The target was a DUF397 domain-containing protein from Actinomycetota.

Target sequence: MSSDTSWIMSSRSTGNGGSCVEARRHDGLIEVRNSKARQAGTVQFTTEEWDSFLYGAKRGEFDRLLGD

Starting minibinder sequence: SKNLNLKFDPKNPFPFVILAIAKIAGMDEEQLEQLLRLYEEAMRQLEEVGAPEHKRRFVRQGYQVARRLLEQVRRENAAAAQ

In silico complex, binder last:
Amino acid sequence: MSSDTSWIMSSRSTGNGGSCVEARRHDGLIEVRNSKARQAGTVQFTTEEWDSFLYGAKRGEFDRLLGD
Amino acid sequence: SKNLNLKFDPKNPFPFVILAIAKIAGMDEEQLEQLLRLYEEAMRQLEEVGAPEHKRRFVRQGYQVARRLLEQVRRENAAAAQ
């Protein structure tokens, strides 16, 4: 029985108090959305995809995608 | 010069989708239209390289999020112009 979680919001804020990325485990998937555009829907990732992303993120492999 | 400064890599599309989600609430109508064009190109690139379905799926879901938000922003802008 997989355990669903509440939405976890990124601690980084942008703009007028706008935290934007939040994620949860739901029905065995990792769901990601923008907290300021929740009605636009979510994007679902497998736990394996999420784990691979976290691994690369912790190593800084994606930092250059932010551009200037 | 309101370019989104987002790069897509068909070998690893995950960071593009995550960064787009993070930025999307701050985008105006023109930026959302640009984002949809980036997603359309991303889906074409994934088809060209034969990407597995799970990568196509989350890119397609990201496209749908951007499209729904653009529709909402267009309605809001039209109402504000009256």

All structures and effects on binding described here were computed, not measured.

## Step 1: A25→L

Binder A25, in helix 1, rested against target loop residue K36. Changing it to leucine lowered the predicted affinity. The variant could not be placed reliably on the target, perhaps because the loop left room for little more than a methyl group. The starting sequence remained the working design.

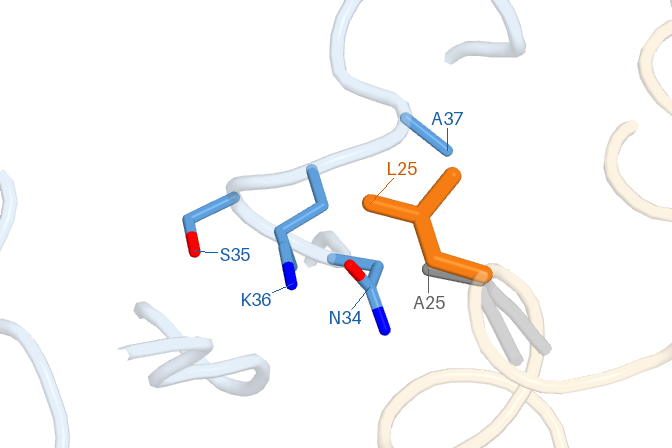
A25→L overlaid on the earlier pose near target N34, S35, K36 and A37, with the old side chain gray, the new one orange and target residues blue. Dashes in these pictures mark polar contacts in a single prediction; only those that persist from model to model count as bonds in the text.

## Step 2: V17→F

Phenylalanine replaced binder V17, a helix 1 residue that touched V43 on a target strand. This change was expected to hurt, and the binding mode became uncertain. Both side chains are hydrophobic, so the ring's size or shape was the likelier problem. Valine stayed.

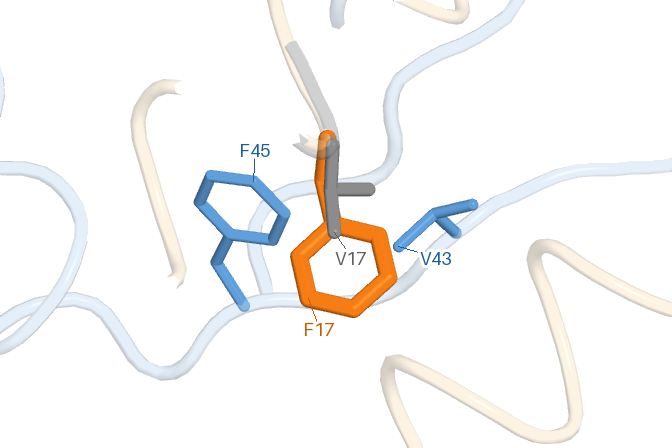
V17→F beside target V43 and F45.

## Step 3: P15→A

In helix 1, binder P15 lay against the target's helical residues F62 and L65. With alanine there, predicted affinity was lower and no dependable complex emerged. Proline, which was retained, may have supplied both a compact nonpolar surface and a useful restraint on the backbone.

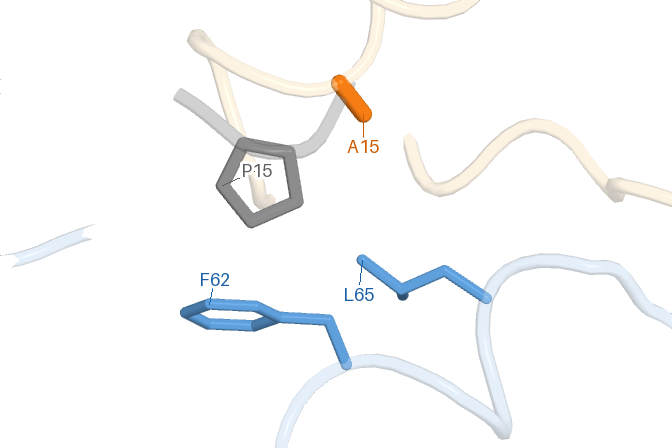
P15→A superimposed on the earlier pose, with target F62 and L65.

## Step 4: I21→W

Binder I21, also in helix 1, nestled against target V32, R33, N34 and V43, and its backbone hydrogen-bonded to N34. Substituting tryptophan was expected to hurt binding. The model offered no trustworthy arrangement, suggesting that the broad indole fitted these strands poorly. The change was dropped.

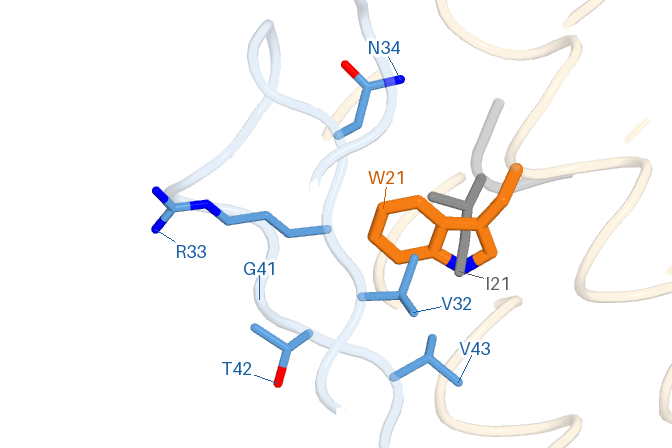
I21→W among target V32, R33, N34 and V43.

## Step 5: G26→D

Aspartate was introduced at binder G26, a helix 1 position with no consistent target contact. Predicted affinity rose. D26 hydrogen-bonded to target S19, including its backbone. Loops often expose donors that a carboxylate can accept, so these bonds plausibly helped, though replacing a flexible glycine might also have steadied the binder. G26→D entered the working design.

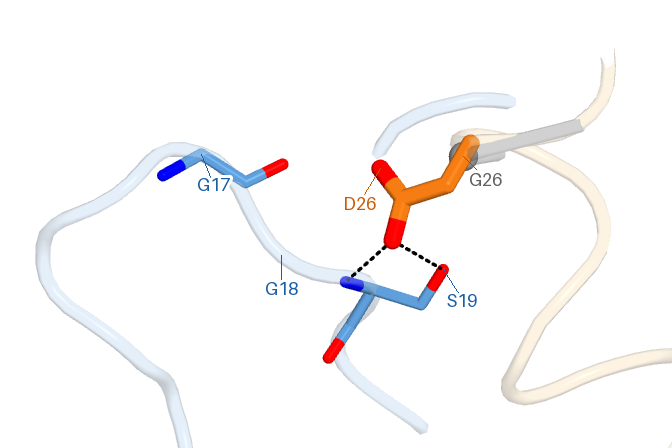
G26→D next to target G17, G18 and S19.

## Step 6: V65→R

On helix 3, binder V65 sat against target A40, G41 and T42. Arginine in its place gave a much lower predicted affinity, with no well-defined binding mode. A long, charged side chain was probably hard to accommodate where the helix approached these small residues. Valine was kept.

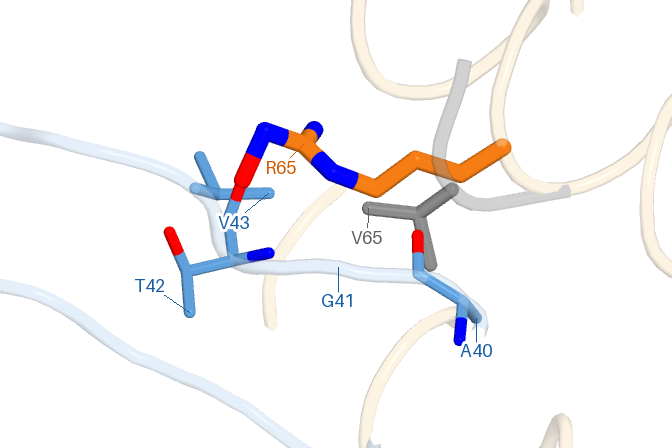
V65→R facing target A40, G41, T42 and V43.

## Step 7: G62→Y

Binder G62, in helix 3, only grazed target V43. Exchanging it for tyrosine was expected to hurt greatly, and the binder's placement became unreliable. Sparse contact need not mean spare room: glycine, which stayed, may have allowed the helix to lie close to the target strand.

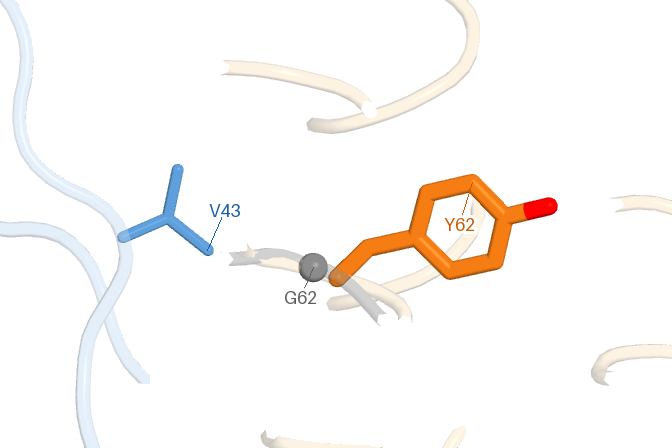
G62→Y near target V43.

## Step 8: F14→Y

This change added a hydroxyl to binder F14 in helix 1, whose ring touched target F45 and E49 in the working design. Predicted affinity was essentially unchanged. Y14 preserved both contacts and hydrogen-bonded to E49, while binder H54 stopped packing against that glutamate. The gain and loss may have cancelled, and tyrosine was not adopted.

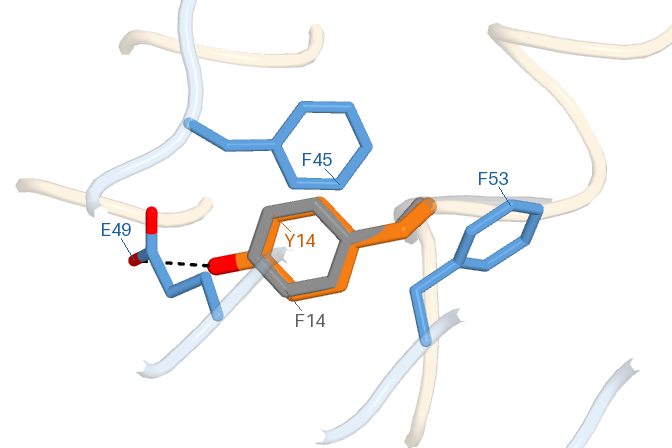
F14→Y with target F45, E49 and F53.

## Step 9: F58→M

Binder F58 reached from helix 3 to target V43, Q44 and F45. Replacing it with methionine was expected to help. M58 lay against target F45 and E49, although binder A22 lost a backbone hydrogen bond to target S19. A flexible nonpolar chain perhaps followed this surface better than a rigid ring. F58→M joined G26→D in the working design.

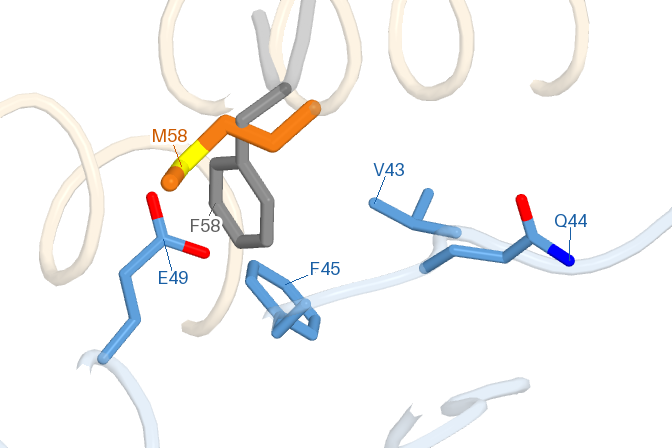
F58→M alongside target V43, Q44, F45 and E49.

## Step 10: L19→I

Binder L19, touching target L65 from helix 1, was swapped for its isomer isoleucine. The swap made little difference to predicted affinity. I19 reached target L66 as well as L65, but the wider contact apparently added little, and leucine remained.

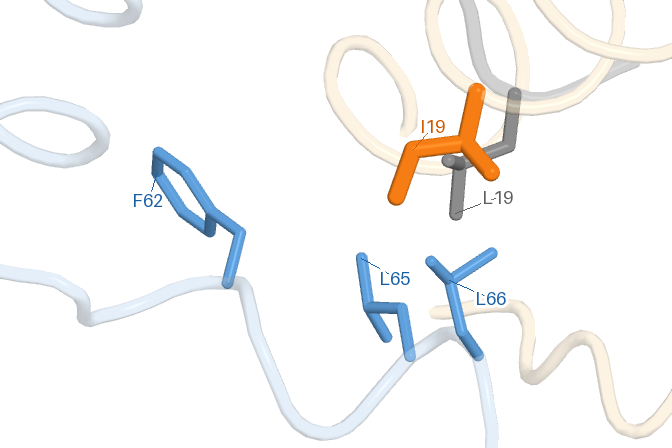
L19→I near target F62, L65 and L66.

## Step 11: F14→W

Tryptophan enlarged the ring of binder F14, which by now contacted target F45, E49, W50 and F53. Predicted affinity fell. W14 held on to F45 and F53 and reached target S52, but left E49 and W50. Elsewhere, binder M58 gained target V43, while binder I18 lost target V32. The larger ring seemed to disturb the surrounding fit, and it was not carried forward.

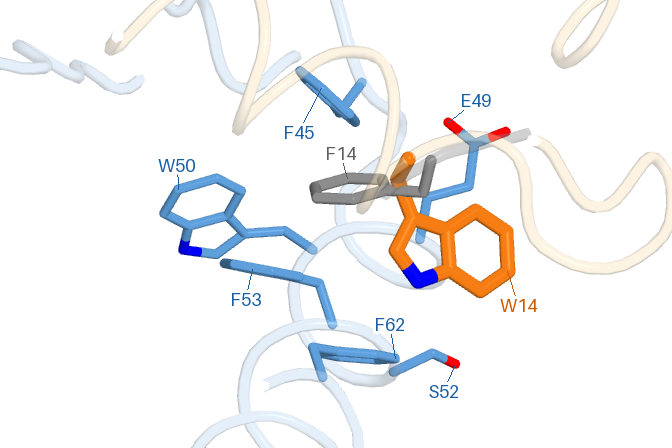
F14→W amid target F45, E49, W50, S52 and F53.

## Step 12: I21→H

Histidine took the place of binder I21, which still lay against target V32, R33, N34 and V43. The predicted affinity was far lower. H21 hydrogen-bonded to the backbones of V32 and N34 but no longer touched V43. Binder D26 regained a bond to the target S19 backbone, and binder V65 lost target T42. The new polar bonds probably could not repay the loss of snug aliphatic packing, so isoleucine stayed.

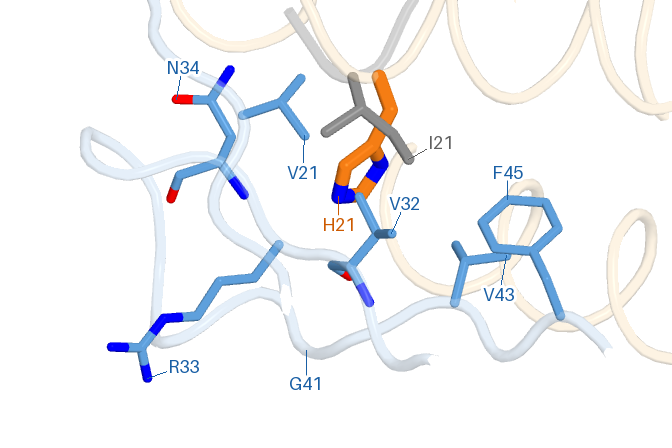
I21→H surrounded by target V32, R33, N34 and V43.

## Step 13: L19→A

Binder L19 was trimmed to alanine, removing most of the side chain that met target L65. This was expected neither to help nor to hurt. A19 made no lasting target contact, which implied that leucine's contribution had been small. The working design was left as it was.

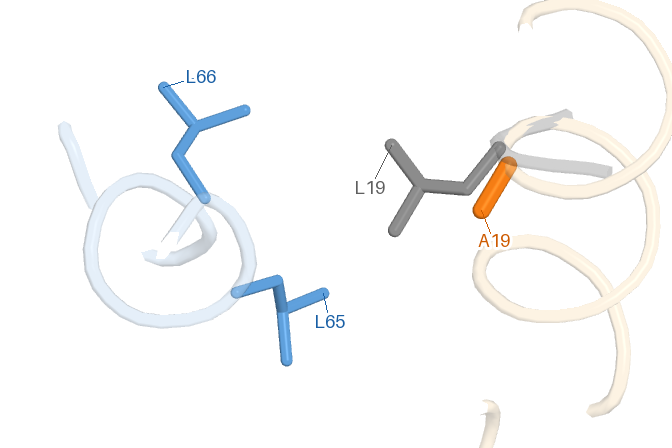
L19→A opposite target L65 and L66.

## Step 14: M58→K

Lysine put a positive charge at binder M58, whose neighbours were target F45 and E49. The change was expected to hurt. K58 still touched F45 and formed a salt bridge with E49, but binder H54 lost both its hydrogen bond and its packing with that glutamate. Competition for E49, along with the cost of partly burying a charge, may have outweighed the bridge. Methionine was retained.

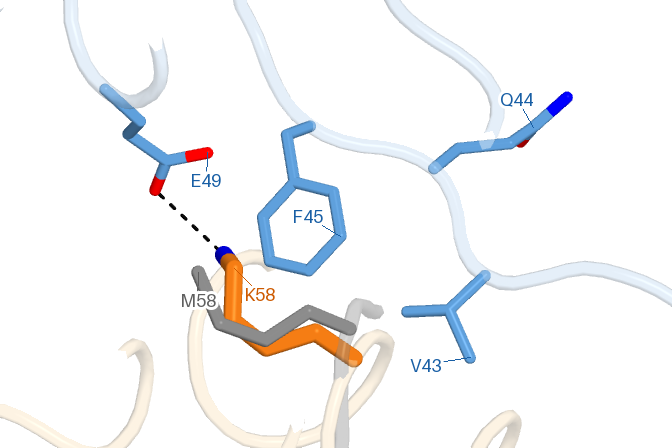
M58→K beside target V43, Q44, F45 and E49.

## Step 15: A22→Y

Binder A22, in helix 1, hydrogen-bonded to target N34 through its backbone. With tyrosine there, predicted affinity held about level. The backbone bond survived, and Y22 added contact with target V21. There seemed to be room for a ring but little reward for it, so alanine stayed.

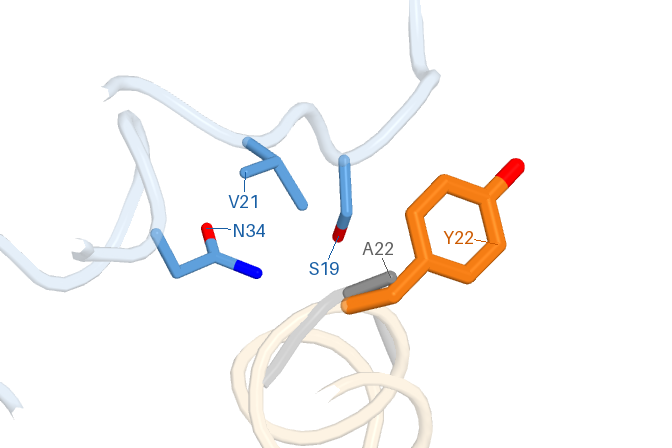
A22→Y with target S19, V21 and N34.

## Step 16: F14→M

Methionine replaced binder F14 in its cluster of target F45, E49, W50 and F53. Predicted affinity was higher. M14 kept all these partners, binder P15 gained contact with target F53, and the backbone of binder A22 bonded to target S19 again. Unlike the aromatic residues tried here, a slim, flexible chain may have filled the site while letting helix 1 settle. F14→M became part of the working design.

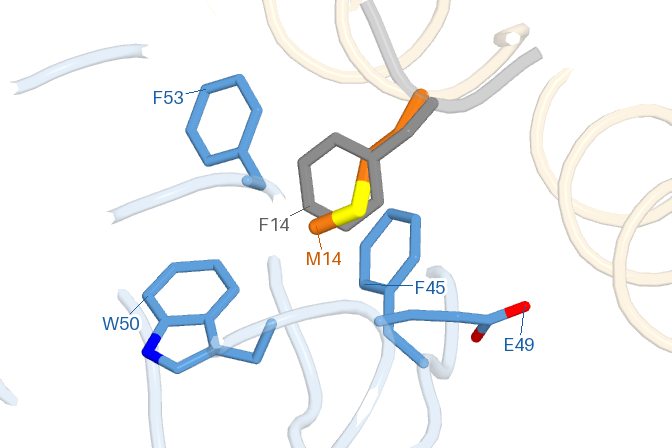
F14→M among target F45, E49, W50 and F53.

## Step 17: L19→M

Binder L19, still against target L65, was changed to methionine. No appreciable shift in affinity was predicted. M19 touched target L66 instead of L65, consistent with a tolerant position on the rim of the interface. The change was not kept.

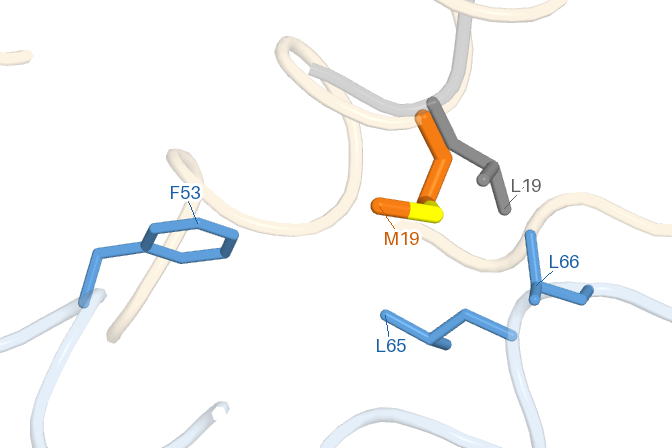
L19→M near target F53, L65 and L66.

## The resulting design

The best design of the series carried F14→M, G26→D and F58→M. Its predicted affinity was much higher than that of the starting sequence, and its interface was modelled with confidence.

Final sequence: SKNLNLKFDPKNPMPFVILAIAKIADMDEEQLEQLLRLYEEAMRQLEEVGAPEHKRRMVRQGYQVARRLLEQVRRENAAAAQ

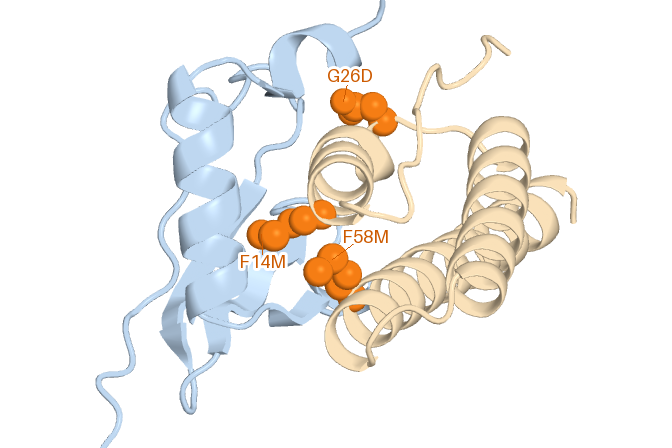
The whole final complex, with the target pale blue, the binder pale orange and the side chains changed by F14→M, G26→D and F58→M as orange spheres.

## What the predictions favored

The predictions favored closely fitted nonpolar side chains on binder helices 1 and 3. Around target F45, flexible methionine did best, ahead of the aromatics at binder position 14 and of phenylalanine or lysine at 58. Binder P15 was preferred over alanine against the target's helical residues, and binder I21 over tryptophan or histidine against its strands. Aspartate was favored over glycine at binder position 26, although its bonds to target S19 did not persist in the final model, leaving the reason uncertain.

Binder I18, I24 and L69 supplied further packing, while binder H54, Q61 and R68 hydrogen-bonded to target E49, Q44 and the A40 backbone, respectively. None of these was varied, so their preferences remained untested. Binder positions 19 and 22 tolerated the changes tried without benefiting.

The predictions argued against added bulk at binder V17, A25 and especially G62, and strongly against a long, charged residue at binder V65. They also gave no reward for a new hydrogen bond or salt bridge that came at the expense of existing packing.